# A nanobody against a RelE/ParE toxin

How can a binder cover a surface that mixes charged and water-avoiding groups? On this RelE/ParE family toxin from Endozoicomonas, arginines and a glutamate lie beside aromatic and aliphatic side chains. Burying the nonpolar ones is generally favorable, while burying a charge without a partner is costly.

The target, possibly one domain of the toxin: MKVRLSVAARDDYRKIATYLDEHCPAVTDRILDTLKFNLDRLQDHPMAGNKVGRYRKIQVVGTPYVMYYLLTTSELLVVRIFHEKQKR

The starting nanobody: DVQLVESGGGLVQPGGSLRLSCAYSGSTRSIDVMDWYRQAPGKERELVAGIVFRRGGYADSTNYADSVKGRFTISRDSAKNTVYLQMNSLKPEDTAVYYCNAQALRGGRVYDYWGQGTQVTVSS

Predicted structure:
């Protein structure tokens, strides 16, 4: 299944990369590579995330990030990438 | 909050066409997906068609139940804040109350909104 990021999710990714470079530069490459690996894995396992209404929610193992996505017939759209502790 | 209002239902002969409209209003910027469901008497509500909003100049993504593929088309006019269901080649088994649904993601929480429904009757 084809995986795409929404405009908002691409912006989330850029903000995550900027934050990590500024505050945790030693782990930036590992976290971003892990995010990319899990995006690629969703192509083969589109139903891996837990259903929350029409959305699916998946923890990105090895990072503090969660992805929300939507499925259509042929596409998976990542809607947001949030830090698992969103209550700030 | 989000409000959904369906319209366009009615009585039609087999083989006929109808276009349903779902106008959405209120706090709509966070809506990512809108669906049409239907419920016939004595049956469970079923997904008919869905549209996933793509922004930034990309075309919206759509999906259909197998029973309506090739006959029904879901579309969106974002300038009018309206989602449509064009229903062609209608059959008696399409008779149902049709509901519009919208879902939004805000602050890591999924919100679910329903319209009141519009009746479609296909008389044999």
């Amino acid at each position: 299944m084809k995986v795409r990021l929404s405009v908002a999710a691409r912006d989330d990714y850029r903000k995550i990369a900027t934050y990590l470079d500024e505050h945790c530069p030693a782990v930036t490459d590992r976290i971003l590579d892990t995010l990319k690996f899990n995006l690629d894995r969703l192509q083969d396992h589109p139903m891996a995330g837990n259903k929350v209404g029409r959305y699916r929610k998946i923890q990105v193992v090895g990072t503090p990030y969660v992805m929300y996505y939507l499925l259509t017939t042929s596409e998976l759209l990542v809607v947001r990438i949030f830090h698992e502790k969103q209550k700030r | 909050d989000v409000q959904l209002v369906e319209s366009g239902g009615g009585l039609v002969q087999p083989g006929g066409s109808l276009r349903l409209s779902c106008a959405y209003s209120g706090s709509t910027r966070s809506i990512d997906v809108m669906d049409w469901y239907r419920q016939a008497p004595g049956k469970e509500r079923e997904l008919v068609a869905g549209i996933v909003f793509r922004r930034g100049g990309y075309a919206d993504s759509t999906n259909y139940a197998d029973s309506v593929k090739g006959r029904f088309t879901i579309s969106r006019d974002s300038a009018k804040n309206t989602v449509y269901l064009q229903m062609n080649s209608l059959k008696p088994e399409d008779t149902a109350v049709y509901y519009c649904n919208a879902q939004a993601l805000r602050g890591g929480r999924v919100y679910d909104y329903w319209g009141q429904g519009t009746q479609v009757t296909v008389s044999s």

Every structure and binding verdict here comes from computation rather than measurement. Numbering is sequential along each chain, not by an antibody scheme. Each step makes substitutions in the template, the best binder so far.

## Around the target's tyrosines

Problem: Is changing glycine 108 to serine in CDR3 likely to harm binding?

Solution: No, predicted binding improves. Gly108 offers only a backbone hydrogen bond to target Tyr68. Serine keeps it and also rests against Tyr68 and Phe82, which may add a little useful contact. This becomes the template.

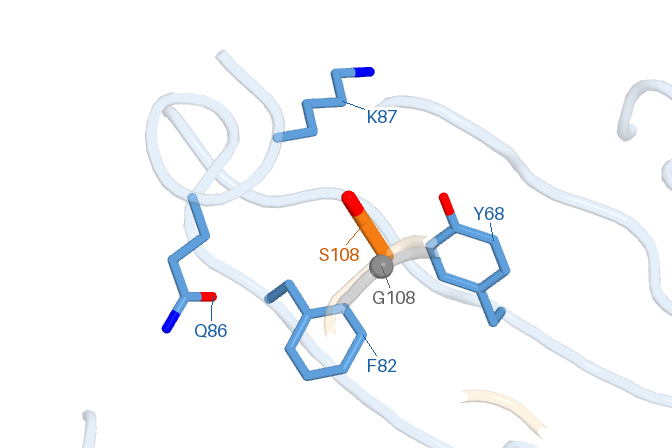
Glycine 108 to serine near target Tyr68 and Phe82, with the old side chain gray, the new one orange and target residues blue. These views use one predicted model apiece and draw its polar contacts as dashes; the description keeps to bonds found in a majority of the models.

Problem: After aspartate 32 to asparagine in CDR1 and arginine 55 to glycine in CDR2, does the nanobody bind more or less avidly?

Solution: More avidly, the prediction suggests. Asn32 keeps aspartate's hydrogen bond and packing with target Tyr55, adds a backbone bond to it and reaches Val79. A neutral amide may suit these uncharged neighbors better. Binder position 55 makes no lasting contact either way. Elsewhere, binder Arg54 and Tyr58 gain contacts with target Arg4, while Ser61 and Leu105 lose hydrogen bonds. Neither substitution can be credited alone, and both enter the template.

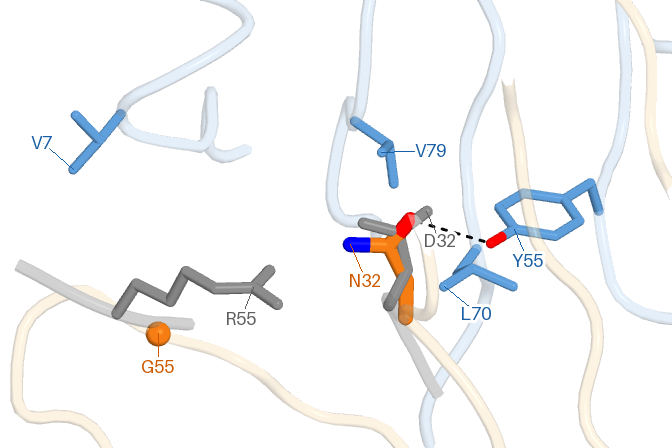
Aspartate 32 to asparagine and arginine 55 to glycine, with target Val7, Tyr55, Leu70 and Val79.

## CDR2 and the charged patch

Problem: Would ordering tyrosine 58 to valine in CDR2 give me a better binder?

Solution: No, a worse one is predicted. Tyr58 lies against target Arg4, which the shorter valine only grazes. An aromatic face is probably the better partner for arginine's flat, charged end.

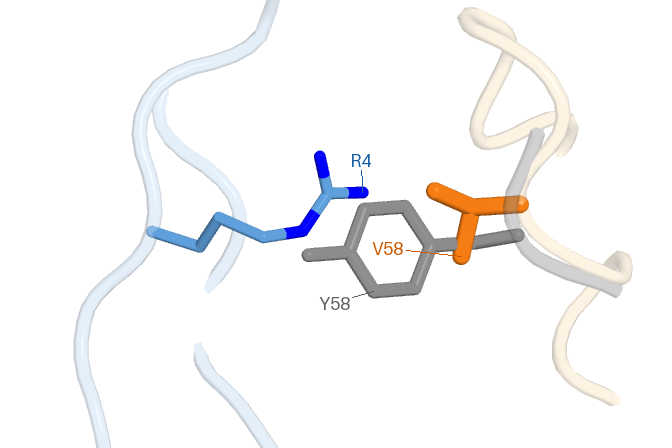
Tyrosine 58 to valine beside target Arg4.

Problem: Would arginine 54 to alanine in CDR2, with glycine 107 to arginine in CDR3, help or hurt?

Solution: Hurt, and badly, in the model. Binder Arg54 forms a salt bridge with target Glu75 and a backbone hydrogen bond to Arg4, despite lying near that like charge. Alanine loses both. Position 107 only skims the target around Phe82 either way, so the missing bridge is the likelier cause.

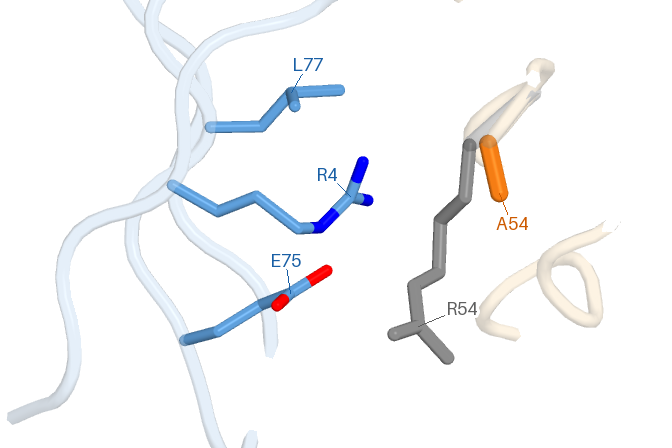
Arginine 54 to alanine near target Arg4, Glu75 and Leu77.

Problem: Compared with the template, does aspartate 35 to threonine in CDR1, with arginine 54 to phenylalanine, improve binding?

Solution: No, predicted binding declines sharply. Thr35 reduces a salt bridge with target Arg54 to a hydrogen bond. Phe54 lies against target Arg4, Glu75, Leu76 and Leu77 but cannot pair with a charge. The pose moves, and binder Asn32 lets go of target Tyr55. The added packing apparently cannot repay the lost bridges.

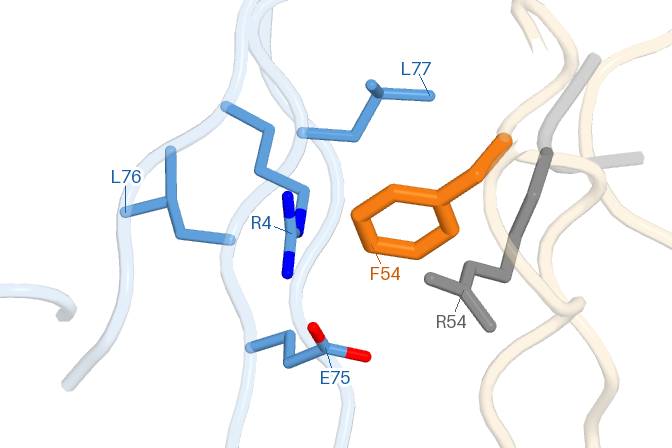
Arginine 54 to phenylalanine among target Arg4, Glu75, Leu76 and Leu77.

## CDR3 and the aromatic patch

Problem: Tell me whether methionine 34 to leucine in CDR1, with valine 110 to phenylalanine in CDR3, leaves binding better or worse.

Solution: Much worse, as computed. Met34's faint contact with target Arg54 disappears. Val110 fits against target Val52, Tyr55 and Tyr68; phenylalanine loses Tyr68, and binder Leu105 slips off Val79. The ring may be too bulky, though Leu34 could also disturb the nanobody's core.

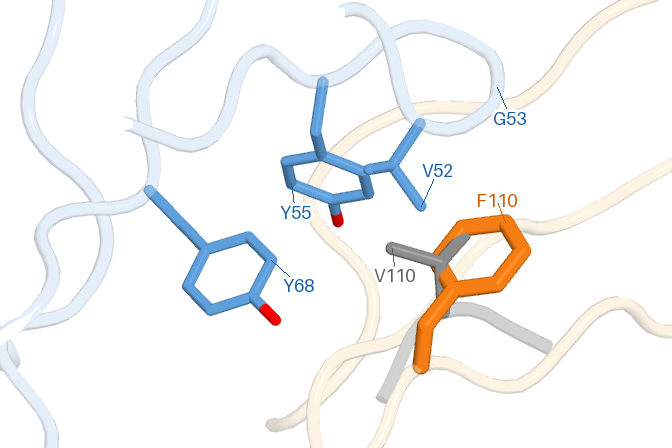
Valine 110 to phenylalanine beside target Val52, Tyr55 and Tyr68.

Problem: Is leucine 105 to glutamine, with valine 110 to leucine, both in CDR3, likely to harm binding?

Solution: Yes, severe harm is predicted. Leu105 nestles among target Tyr55, Tyr68, Val79, Arg80 and Phe82, and Val110 shares the tyrosines. The variant has no reliable pose, so its contacts are unknown. A polar amide plausibly fits this largely nonpolar patch poorly, and Leu110 may crowd it.

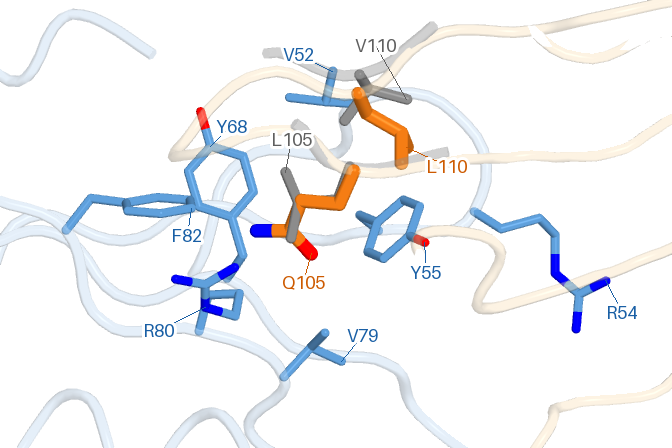
Leucine 105 to glutamine and valine 110 to leucine, overlaid on the template's pose near target Val52, Tyr55, Tyr68 and Phe82.

Problem: After leucine 105 to glycine and serine 108 to aspartate, is binding more or less avid?

Solution: Far less avid, the model suggests, and it cannot place the binder with confidence. Glycine removes the side chain that covers the aromatic patch, while aspartate puts a charge where serine meets target Tyr68 and Phe82. Either could be responsible.

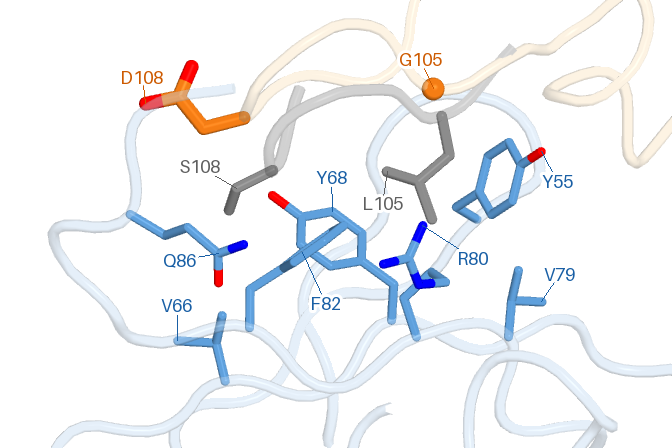
Leucine 105 to glycine and serine 108 to aspartate, overlaid on the template's pose near target Tyr55, Tyr68 and Phe82.

## Beside target Arg4

Problem: Would ordering arginine 54 to alanine by itself give me a better binder?

Solution: No, the prediction is worse. The bridge to target Glu75 goes, and binder Tyr58 leaves target Arg4. A new backbone bond from Ala54 to target Val7 and fresh contacts from binder Val52, Ala59 and Ser61 evidently fall short of compensating. This isolates the arginine's value, though the decline is smaller than with Arg107 alongside.

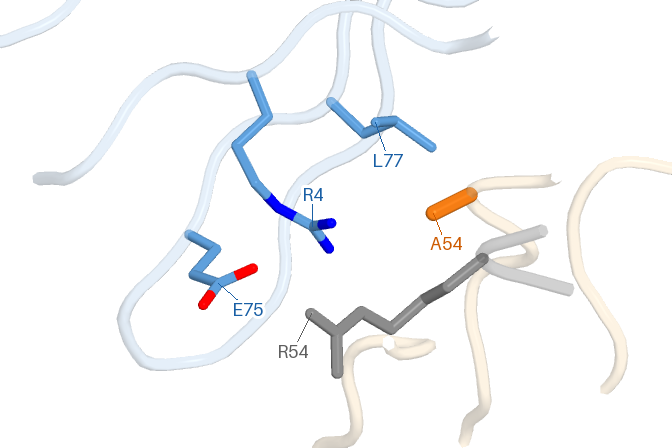
Arginine 54 to alanine, with target Arg4, Glu75 and Leu77.

Problem: Would methionine 34 to glutamine, with tyrosine 58 to leucine, help or hurt?

Solution: It is expected to hurt. Gln34 has no stable target contact. Leu58 still touches target Arg4, but binder Arg54 loses its backbone bond there, and binder Asp35 and Asn63 lose contacts with target Arg54. Touching Arg4 may be insufficient without a ring, although Gln34 could share the blame.

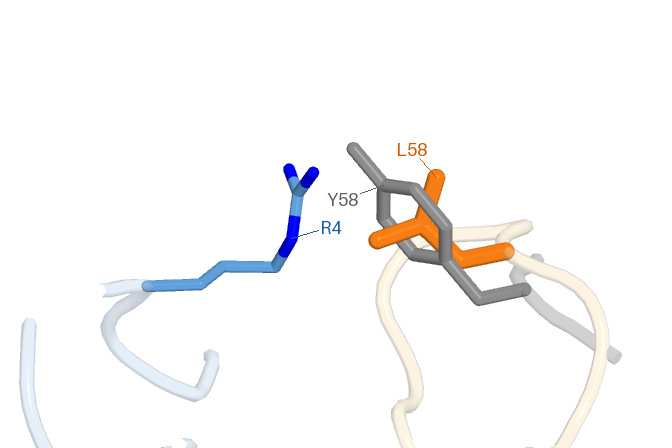
Tyrosine 58 to leucine beside target Arg4.

## Across the binding face

Problem: Compared with the template, does alanine 104 to valine in CDR3, with serine 108 to methionine, improve binding?

Solution: No, predicted binding is on a par. Position 104 only brushes target Tyr55 either way. Met108 keeps the backbone bond to target Tyr68 and spreads over Val66, Tyr68, Phe82 and Glu84, but serine's side-chain bond goes and binder Asn32 loosens from Tyr55. Gains and losses may cancel. The template stays.

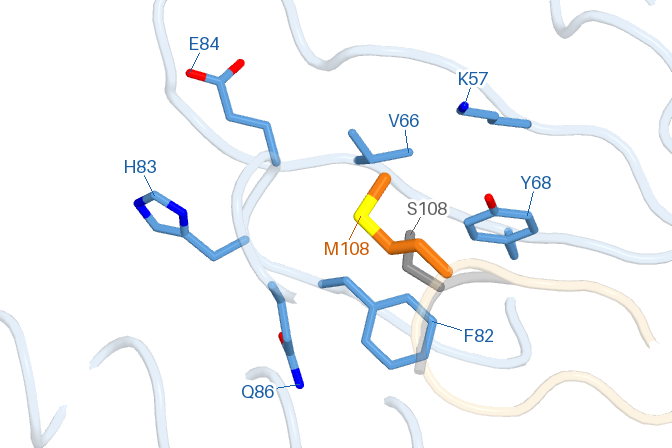
Serine 108 to methionine among target Val66, Tyr68, Phe82 and Glu84.

Problem: Tell me whether serine 30 to glycine in CDR1, with leucine 105 to lysine, leaves binding better or worse.

Solution: Far worse in the prediction, with no dependable pose. Ser30 hardly meets target Tyr55, so suspicion falls on Lys105, which would bring a positive charge into the nonpolar patch beside target Arg80.

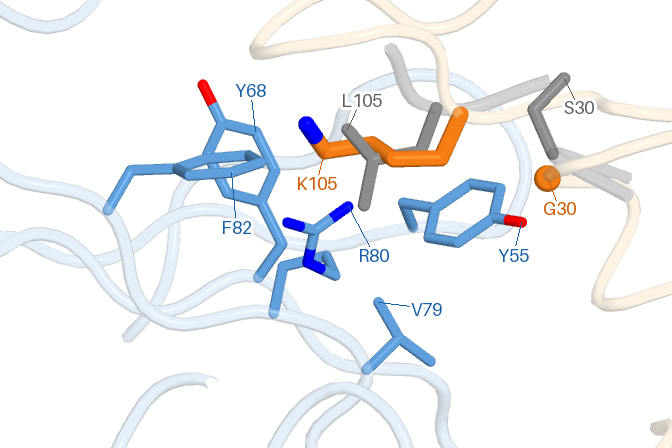
Leucine 105 to lysine and serine 30 to glycine, with target Tyr55, Tyr68, Val79, Arg80 and Phe82.

Problem: Is valine 33 to isoleucine in CDR1, with arginine 54 to glycine, likely to harm binding?

Solution: Yes, predicted binding falls steeply. Ile33 keeps valine's contacts with target Arg54, Tyr55 and Leu70. Gly54 gives up the Glu75 bridge and the Arg4 bond, merely grazing target Leu77. That loss is the likelier cause, though isoleucine is not tested alone.

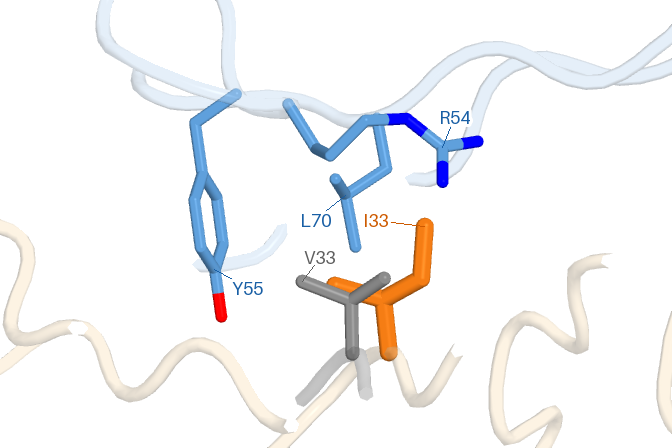
Valine 33 to isoleucine against target Arg54, Tyr55 and Leu70.

Problem: After arginine 54 to tyrosine and leucine 105 to methionine, is binding more or less avid?

Solution: Much less avid, as modelled, and no convincing pose emerges. Tyrosine cannot form the bridge to target Glu75. Methionine stays nonpolar but lacks leucine's branched shape, which may matter against target Tyr55 and Tyr68. Their effects cannot be separated.

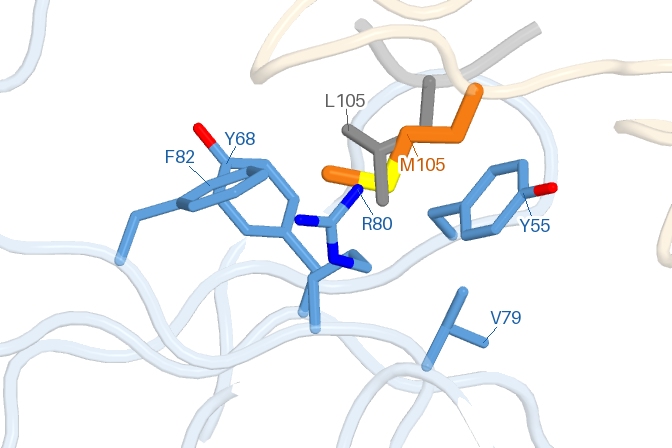
Leucine 105 to methionine near target Tyr55, Tyr68, Val79, Arg80 and Phe82.

Problem: Would ordering tyrosine 58 to serine give me a better binder?

Solution: No, a worse one is expected. Serine loses contact with target Arg4, and binder Arg54 loses its backbone bond there, although binder Ser61 gains a bond to target Thr72. A hydroxyl alone apparently cannot stand in for tyrosine.

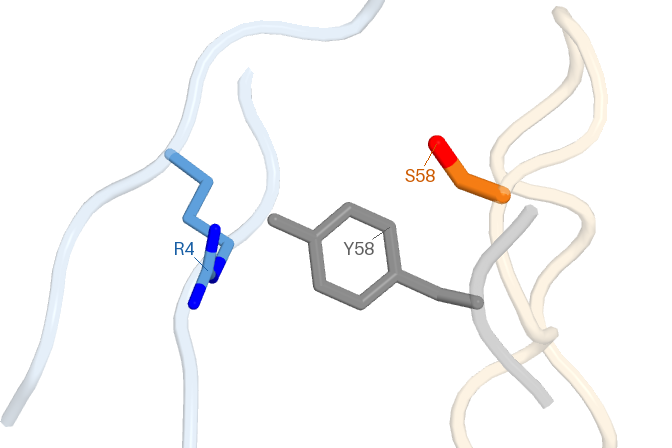
Tyrosine 58 to serine near target Arg4.

## Along CDR3

Problem: Would tyrosine 58 to methionine, with glutamine 103 to asparagine in CDR3, help or hurt?

Solution: Hurt, by the prediction. Met58 still meets target Arg4 but has no ring. Asn103 keeps glutamine's hydrogen bonds to target Arg54 and Tyr55 yet no longer reaches Gly53. Binder Asp35 and Asn63 also lose contacts with target Arg54. Either substitution may contribute.

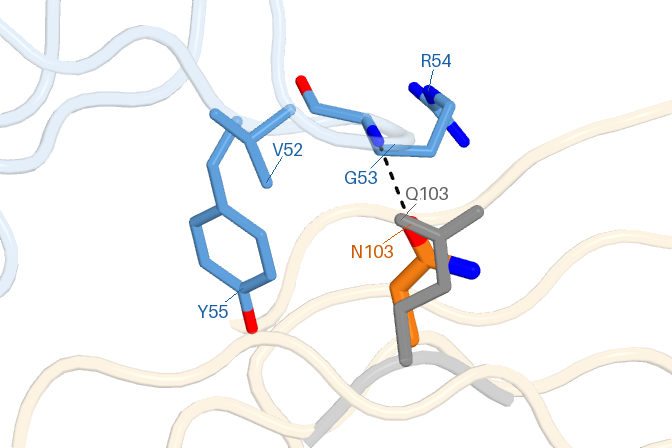
Glutamine 103 to asparagine beside target Gly53, Arg54 and Tyr55.

Problem: Compared with the template, does returning serine 108 to glycine improve binding?

Solution: No, computed binding is about equal. The side-chain bond to target Tyr68 and the contact with Phe82 go, while the backbone bond remains. Serine's earlier advantage does not show in this template, and the contacts do not explain why.

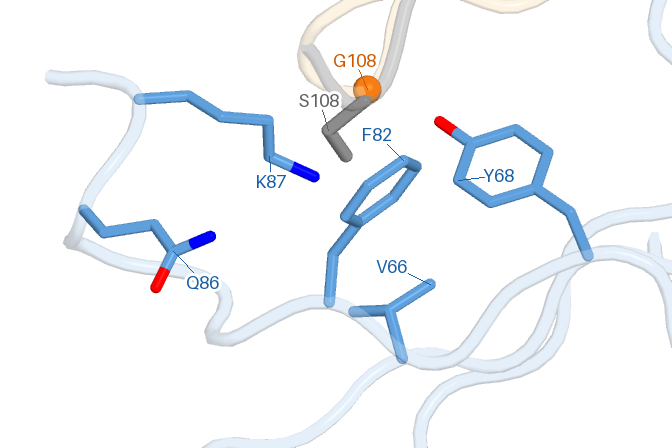
Serine 108 to glycine near target Tyr68 and Phe82.

Problem: Tell me whether glycine 107 to arginine, with aspartate 112 to serine in CDR3, leaves binding better or worse.

Solution: Better, the model predicts. Arg107, like glycine, only skims target Phe82, and position 112 has no lasting contact either way. Binder Arg54 gains packing against target Glu75, but the contacts offer little explanation, and neither substitution can claim the gain alone. Both enter the template.

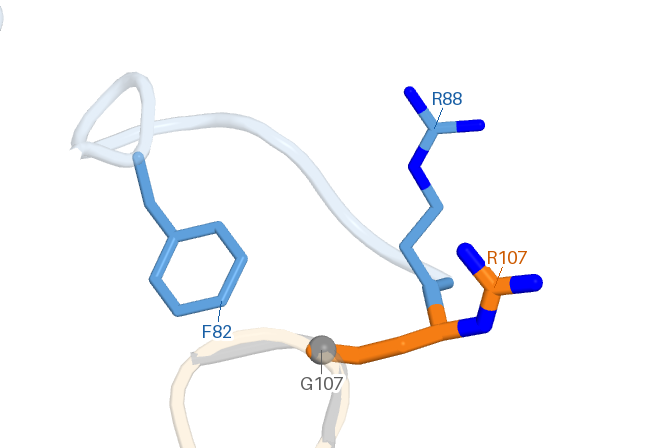
Glycine 107 to arginine near target Phe82 and Arg88.

## What this target wants

The best design carries Asn32, Gly55, Arg107, Ser108 and Ser112. It is predicted to bind far better than the start, with a confidently modelled interface.

Its sequence: DVQLVESGGGLVQPGGSLRLSCAYSGSTRSINVMDWYRQAPGKERELVAGIVFRGGGYADSTNYADSVKGRFTISRDSAKNTVYLQMNSLKPEDTAVYYCNAQALRRSRVYSYWGQGTQVTVSS

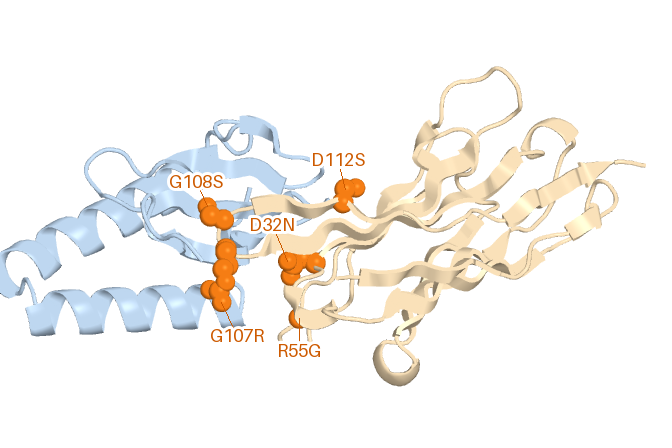
The final complex, with the target pale blue, the binder pale orange and side chains that differ from the start as orange spheres.

The predictions favor a nonpolar CDR3 anchor: Leu105 on the patch formed by target Tyr55, Tyr68, Val79 and Phe82, with a compact Val110 alongside. Every replacement of these fares far worse, although each comes with a second substitution.

In CDR2 they favor Arg54, paired with target Glu75, and the aromatic Tyr58 against target Arg4. Both are supported by single substitutions. With less direct evidence, they favor binder Asp35 opposite target Arg54, and the amides Asn32 and Gln103 bonding around target Tyr55. Position 108 accommodates glycine, serine or methionine, all of which keep the backbone bond to target Tyr68.

The predictions discourage losing the salt bridges, removing the ring at 58, enlarging 110, or putting a polar, charged or tiny residue at 105. Extra contact alone does not ensure better predicted binding.